Redesigning an antibody Fv against a hemerythrin domain-containing protein

The antibody covers a mostly helical surface of the target, a hemerythrin domain-containing protein from the Terrabacteria group. Acidic side chains dot this surface, interspersed with arginines and with aromatic and aliphatic patches. All structures and outcomes described here come from computational predictions assessed at the interface, and none has been measured.

Target sequence: MCEYCGCRRIPEIERLGREHESIVEIADEAYAQRDDRAARNALLDRLREALVPHAEREERGVFAEARRVGMGGWYVADLEDDHRRFKEVLDDPASLDVPAMVRLLEDLDRHIAIEEYEVFPAAVARFDEDQWNAIDARG

Starting Fv: VH: EVQLVQSGAEVKKPGESLRISCKGSGYKSKRYYITWVRQMPGKGLEWMGRIYSRYLYTNYSPSFQGHVTISADKSISTAYLQWSSLKASDTAMYYCARSDEKLLSVLVYWGQGTLVTVSS VL: DIQMTQSPSSLSASVGDRVTITCRASQSVRFYLNWYQQKPGKAPKLLIYAIFNLQSGVPSRFSGSGSGTDFTLTISSLQPEDFATYYCQQTIYSDSITFGQGTKVEIK

Predicted starting complex, target first:
Amino acid sequence: MCEYCGCRRIPEIERLGREHESIVEIADEAYAQRDDRAARNALLDRLREALVPHAEREERGVFAEARRVGMGGWYVADLEDDHRRFKEVLDDPASLDVPAMVRLLEDLDRHIAIEEYEVFPAAVARFDEDQWNAIDARG
Amino acid sequence: EVQLVQSGAEVKKPGESLRISCKGSGYKSKRYYITWVRQMPGKGLEWMGRIYSRYLYTNYSPSFQGHVTISADKSISTAYLQWSSLKASDTAMYYCARSDEKLLSVLVYWGQGTLVTVSS
Amino acid sequence: DIQMTQSPSSLSASVGDRVTITCRASQSVRFYLNWYQQKPGKAPKLLIYAIFNLQSGVPSRFSGSGSGTDFTLTISSLQPEDFATYYCQQTIYSDSITFGQGTKVEIK
Repeated sequence: MCEYCGCRRIPEIERLGREHESIVEIADEAYAQRDDRAARNALLDRLREALVPHAEREERGVFAEARRVGMGGWYVADLEDDHRRFKEVLDDPASLDVPAMVRLLEDLDRHIAIEEYEVFPAAVARFDEDQWNAIDARG
Repeated sequence: EVQLVQSGAEVKKPGESLRISCKGSGYKSKRYYITWVRQMPGKGLEWMGRIYSRYLYTNYSPSFQGHVTISADKSISTAYLQWSSLKASDTAMYYCARSDEKLLSVLVYWGQGTLVTVSS
Repeated sequence: DIQMTQSPSSLSASVGDRVTITCRASQSVRFYLNWYQQKPGKAPKLLIYAIFNLQSGVPSRFSGSGSGTDFTLTISSLQPEDFATYYCQQTIYSDSITFGQGTKVEIK
């Protein structure tokens, strides 16, 4: 993920990246099991369990700091809207038909790409060590 | 470099079936859409539909739902656009286009086009 | 479905002119707005993605602006190679993707 920087790795970005990898693995499993509704829905519950704390960490950390310093405001607002929509859809996985589930998973992939290729590199370039320490303190 | 090479021009009659292809090369990522775009003679670009390589799931424009089939073969990175029964109004240029990992919703790479002519 | 309306449908301009093309969406498309250029007999080419980001190799005389429902492509000083048709495209949802009808820029 942060391979493009060529500088030191930022612990918060590394953690968020590992969380993205875990989320993507659960999403792949849910898609693979799409025709077994019980297995699929259990995996979508696991996806929600991974996604919600991850989204909250982003919103109180990198996103809040980005807003405070005026960085990438249009990305952050749209990404937070995505988080709300994902949480709402995942509140009732039994209501999803396969097309709706696939749309969610595709939108999640697009969302993660924006974070990894636009927001996180901008944060690495713009935030100083005090800002990263503040993010870590908010935990 | 990503390259998309489409199959050659076709001349068909109404009611015939047709499948055209879009073969990609130079890929490093498995995360991409292949999109089909129609351009009728003298007209603008129309999104027909797309397939996501990761899930092989297709989305169609309402205008093309039920009229065409989009599919892909991951082992050779080829996507297909298929009609079971062509109409004269299907006469058009057909482009395939591809996203990349960073720009999933953007048509970054384009094929050269396949001219399809349907006439009696 | 989201309608994308470009204005004007065509225009005539001279080399060196500032050219402005607008694109209006029937509802907000957030930042999911792209611009393409197509020359006669050629496949389209990506110019701008996410409203204002120039694709690699696109000259700096091209710029994009706007937000939500109203977007603009600007060519600050038209060059001979810029005579083409330009399309906006929205991609906000995976099952709702539409192009504008196109704007043809011709030499005067």

Antibody residues carry the prefix H: or L: for the heavy or light chain and are numbered sequentially along each chain, not by an antibody scheme. Residues without a prefix belong to the target. At the outset, the heavy-chain loops reach Asp28, Tyr31 and the stretch from Pro99 to Tyr117, while the light chain lies over Trp74 to Asp82 and shares Arg110. Each design is built on and compared with the working design, the best so far, which is initially the starting Fv.

1. Combining H:Y55D with L:S94N is predicted to destabilize the complex severely. H:Tyr55, in CDR-H2, packs against Tyr31 and Leu105 and makes a backbone hydrogen bond to Tyr31, whereas L:Ser94, in CDR-L3, only grazes Arg103 and Glu106. The variant has no reliable pose, so its contacts are unknown. Replacing a ring with a carboxylate on a hydrophobic patch ringed by acids is a plausible cause, though the two substitutions cannot be separated.

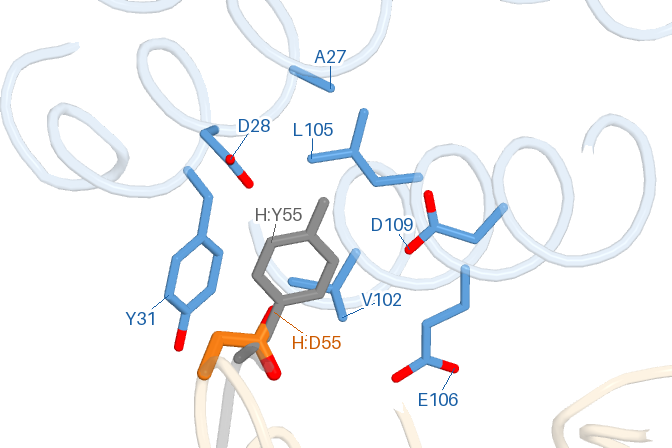
H:Y55D overlaid on the starting pose near Tyr31 and Leu105, with the old side chain gray, the new one orange and target residues blue. In every panel, a dashed line is a polar contact in that particular model; only those that persist from model to model count as bonds in the text.

2. With H:Y55L alone, predicted binding is reduced. Leucine keeps the position hydrophobic, yet the model cannot place the antibody with confidence. Hydrophobicity is apparently not enough, and the packing against Tyr31 and Leu105 may depend on the reach and shape of tyrosine.

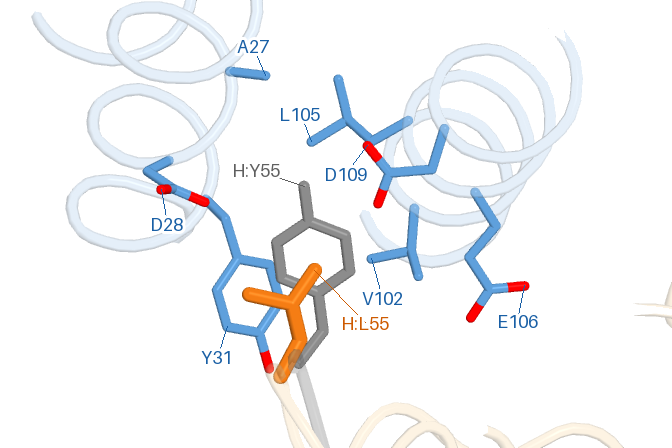
H:Y55L overlaid on the starting pose beside Tyr31, Val102 and Leu105.

3. L:F52D is predicted to destabilize the complex. L:Phe52, in CDR-L2, rests against Trp74, and no dependable pose emerges once it is replaced. A short, charged aspartate is probably a poor stand-in for a ring packed against an indole.

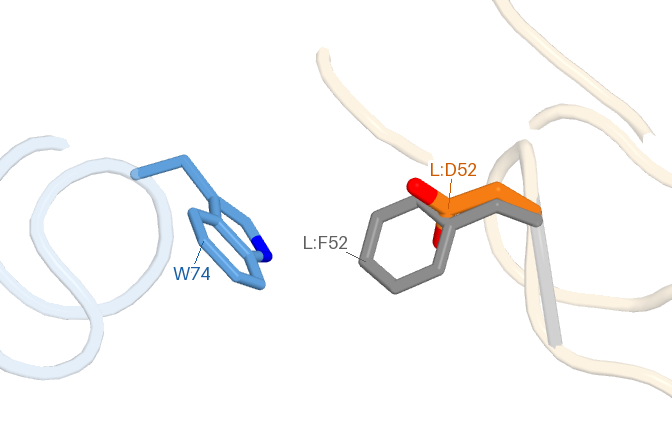
L:F52D overlaid on the starting pose next to Trp74.

4. Predicted binding is reduced by H:L104H. The leucine, in CDR-H3, packs against Asp109 and Arg110, and the histidine variant's pose is uncertain. Although both neighbors are charged, their side-chain carbons offer a nonpolar surface, which may suit leucine better than a rigid, polar imidazole.

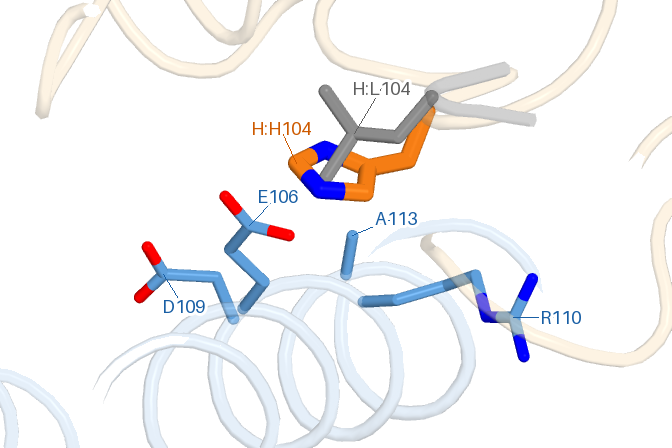
H:L104H among Glu106, Asp109, Arg110 and Ala113.

5. Pairing H:Y55L with H:L104V leaves predicted binding reduced, again without a trustworthy pose. A shorter valine might not reach Asp109 and Arg110 as leucine does. However, H:Y55L is unfavorable by itself, so this design says little about the valine.

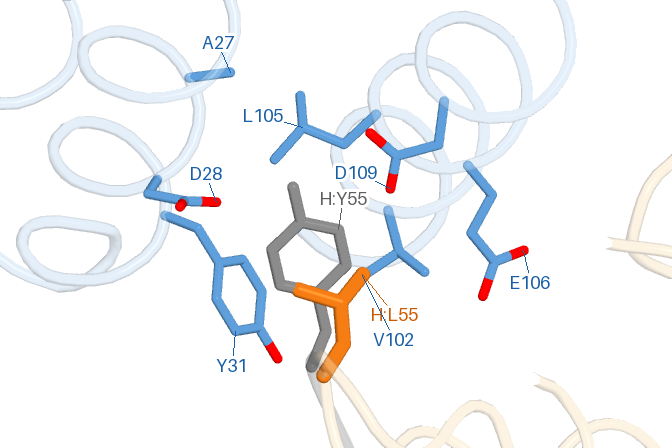
H:Y55L with Tyr31, Val102 and Leu105 nearby.

6. Together, H:Y55F and L:S94E are predicted to destabilize the complex. Phenylalanine keeps the ring that lies against Tyr31 and Leu105 but drops the hydroxyl, while glutamate brings a negative charge to a position near Glu106 as well as Arg103. With the pose unresolved, either could be responsible.

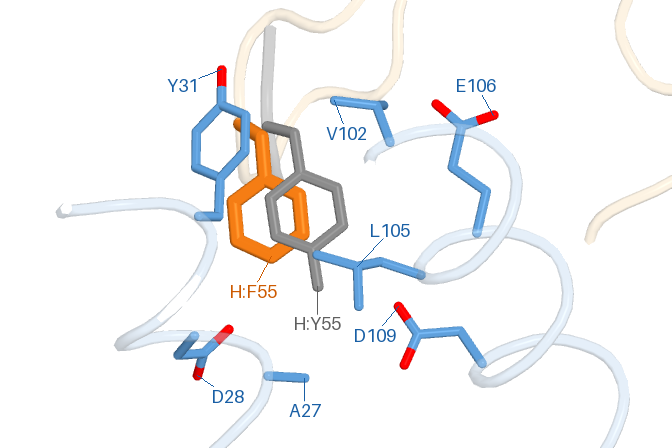
H:Y55F overlaid on the starting pose near Asp28, Tyr31 and Leu105.

7. When H:R54E accompanies L:F52L, predicted binding is greatly reduced. H:Arg54, in CDR-H2, forms salt bridges with Asp28 and Asp109, so reversing its charge would be expected to turn attraction into repulsion. The other substitution removes the ring that contacts Trp74. Neither effect can be seen directly, because no convincing pose is found, and the starting Fv remains the working design.

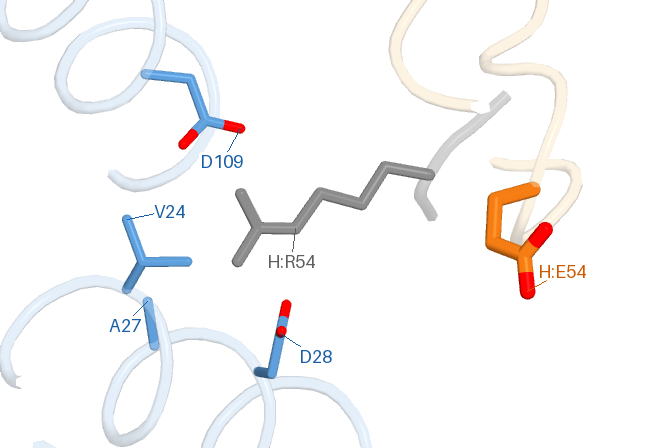
H:R54E overlaid on the starting pose beside Asp28 and Asp109.

8. H:Y57N is predicted to stabilize the complex greatly. In CDR-H2, the tyrosine packs on Pro99 and Val102; asparagine gives up Pro99, keeps Val102 and adds a hydrogen bond to Glu106. Nearby, H:Tyr55 gains packing on Val102 and H:Arg54 on Asp109. Some contacts go: H:Leu104 leaves Asp109, and L:Tyr32 and L:Ile92 leave Arg110. The small amide seems to supply a donor for the carboxylate while letting the loop settle against the helix. This becomes the working design.

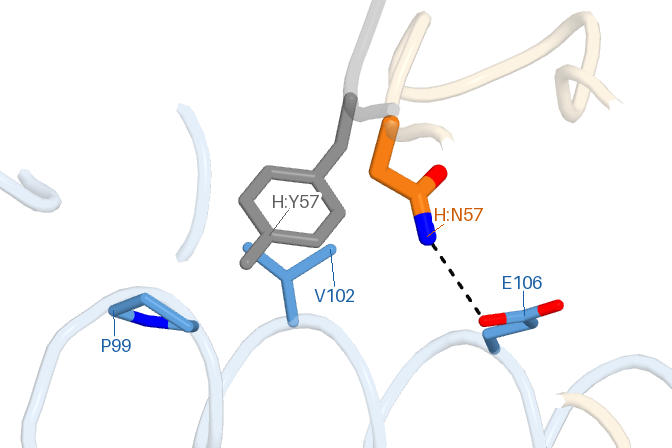
H:Y57N alongside Pro99, Val102 and Glu106.

9. Predicted binding is improved by H:R54H plus L:R30G. Histidine exchanges the arginine's two salt bridges and its packing on Asp109 for a hydrogen bond to Asp28, but H:Arg31, in CDR-H1, now bridges both aspartates. In CDR-L1, L:Arg30 has been pairing with Asp78 and Asp81, whereas glycine scarcely reaches Asp78. The acidic pair by the heavy chain thus keeps a positive partner, which may explain why H:Arg54 is dispensable, though the contacts do not clearly account for a net gain. Both substitutions are carried forward.

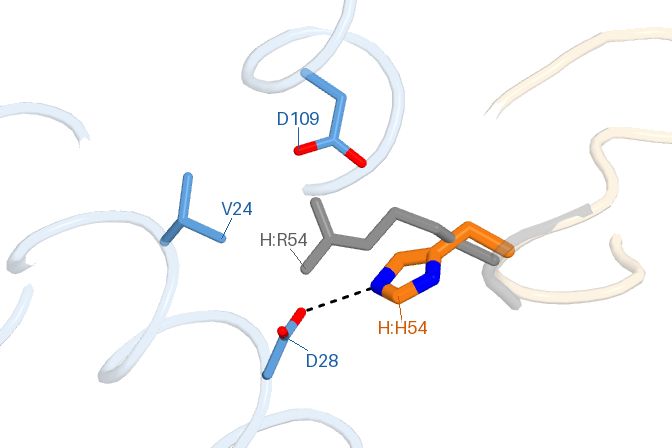
H:R54H near Val24, Asp28 and Asp109.

10. Adding H:Y52F and L:S94T is predicted to destabilize the complex sharply. H:Tyr52, in CDR-H2, packs on Glu106 and Asp109 and hydrogen bonds to Asp109; phenylalanine retains only the Glu106 packing. L:Ser94 by now hydrogen bonds to Asp107, and threonine preserves that bond while also touching Arg110. The missing tyrosine hydroxyl is therefore the likelier culprit, although it is not tested alone. New contacts from H:Arg31, H:Tyr55 and L:Ala50 do not compensate.

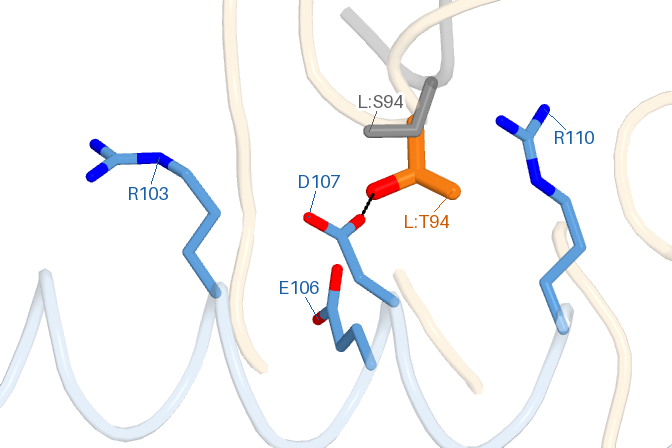
L:S94T among Arg103, Glu106, Asp107 and Arg110.

11. L:F31M with L:N53K gives improved predicted binding. In CDR-L1, the phenylalanine packs on Trp74, Tyr75 and Ile114, while methionine lies against Gly73 and Tyr75 and makes a backbone hydrogen bond to Asp78. In CDR-L2, an asparagine with no consistent partner becomes a lysine that forms a salt bridge with Glu118. A flexible side chain against the target's loop and a new charge pair could each contribute. Both join the working design.

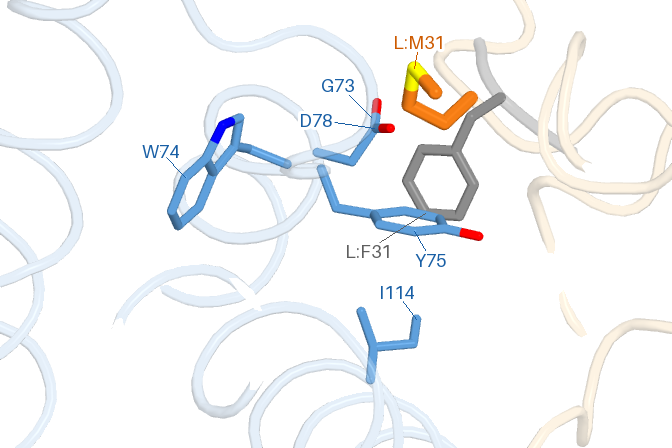
L:F31M near Gly73, Trp74, Tyr75, Asp78 and Ile114.

12. A large reduction in predicted binding follows H:R31F and H:Y52H. The first removes the arginine that bridges Asp28 and Asp109, and the second replaces the tyrosine that hydrogen bonds to Asp109. The resulting pose is too uncertain to interpret, but disturbing two partners of the same aspartate at once is a reasonable explanation.

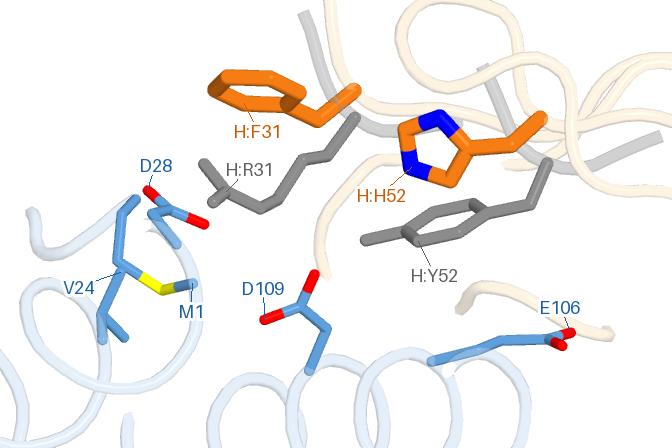
H:R31F and H:Y52H overlaid on the working design's pose near Asp28, Glu106 and Asp109.

13. H:R50T and H:Y52I are jointly predicted to destabilize the complex strongly. Threonine removes a positive charge in CDR-H2 that sits close to Arg110, but finds no lasting contact of its own. Isoleucine packs on Glu106 and loses Asp109. In addition, H:Tyr33 lets go of Glu106 and H:Glu101 loses its hydrogen bond to Tyr117, despite gains by H:Leu104, L:Met31 and L:Tyr32. Any relief of repulsion appears to be outweighed by the damage to this polar network.

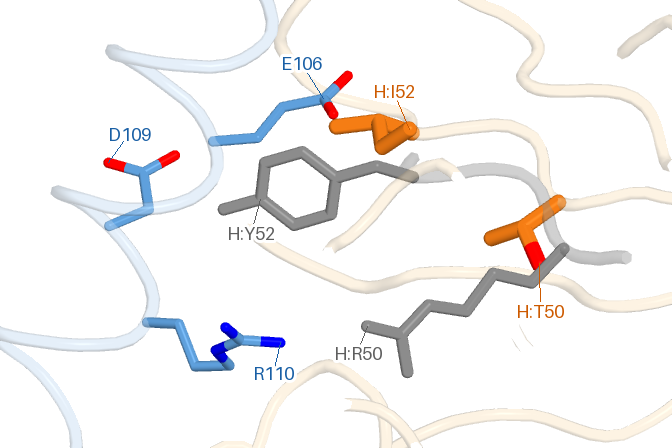
H:Y52I and H:R50T facing Glu106, Asp109 and Arg110.

14. With L:T91G and L:S94M, both in CDR-L3, predicted binding is reduced. Glycine keeps the backbone hydrogen bond to Arg110, but methionine trades the serine's hydrogen bond to Asp107 for packing on Arg110. H:Ser105 also loses its hydrogen bond to Arg110, while H:Arg50 gains a salt bridge with Glu106 and L:Tyr32 gains packing on Arg110. The lost hydrogen bonds may matter more than these additions, and glycine may also loosen the loop.

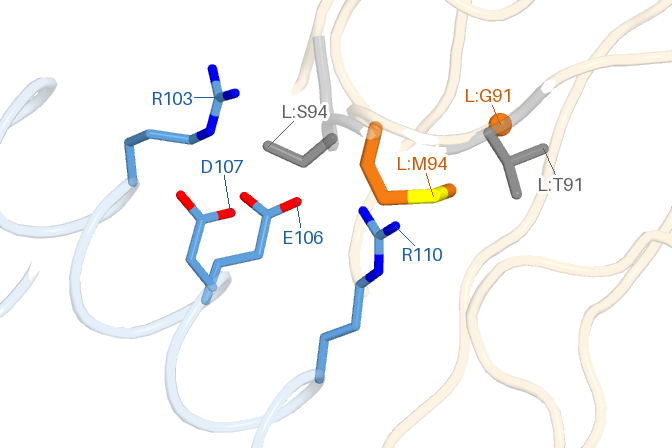
L:S94M and L:T91G near Arg103, Glu106, Asp107 and Arg110.

The best design overall is design 11, which carries H:R54H, H:Y57N, L:R30G, L:F31M and L:N53K. Its interface is modelled with confidence, and its predicted binding is greatly improved over the starting Fv.

Final Fv: VH: EVQLVQSGAEVKKPGESLRISCKGSGYKSKRYYITWVRQMPGKGLEWMGRIYSHYLNTNYSPSFQGHVTISADKSISTAYLQWSSLKASDTAMYYCARSDEKLLSVLVYWGQGTLVTVSS VL: DIQMTQSPSSLSASVGDRVTITCRASQSVGMYLNWYQQKPGKAPKLLIYAIFKLQSGVPSRFSGSGSGTDFTLTISSLQPEDFATYYCQQTIYSDSITFGQGTKVEIK

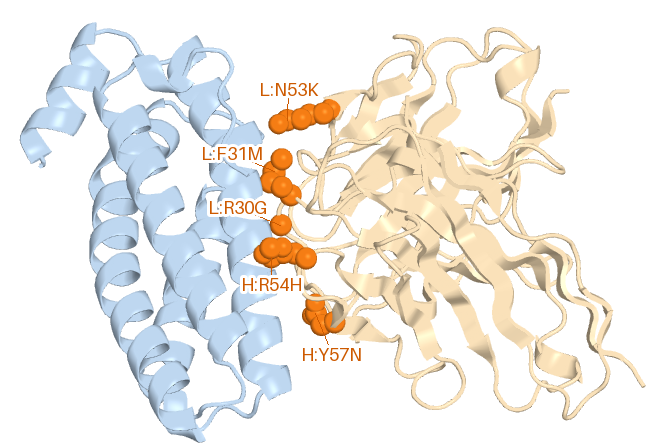
The final complex, with the target pale blue, the antibody pale orange and the side chains that differ from the start as orange spheres.

The predictions favor a binder that surrounds the target's carboxylates with hydrogen-bond donors and well-placed positive charges. Glu106 takes H:Tyr33 and a small amide at H:Asn57, the one substitution shown to help by itself. Asp109 takes H:Tyr52 and H:Arg31, and Asp28 takes that arginine and H:His54. Further out, L:Lys53 pairs with Glu118, L:Ser94 with Asp107 and L:Asp95 with Arg103. Arg110 is held by H:Ser105, the backbone of L:Thr91 and the aliphatic H:Leu104, while H:Glu101 and H:Lys102 meet Tyr117.

Nonpolar contacts complete the modelled interface: H:Tyr55 against Tyr31, Val102 and Leu105, and L:Met31, L:Tyr32 and L:Phe52 along Gly72 to Tyr75. The predictions argue against acidic replacements for H:Arg54, H:Tyr55 or L:Phe52, against leucine in place of H:Tyr55, and against histidine in place of H:Leu104. Every design that replaces H:Tyr52 or L:Ser94 also fares worse, although each carries a second substitution, so the cautious choice is to keep both hydroxyl-bearing side chains.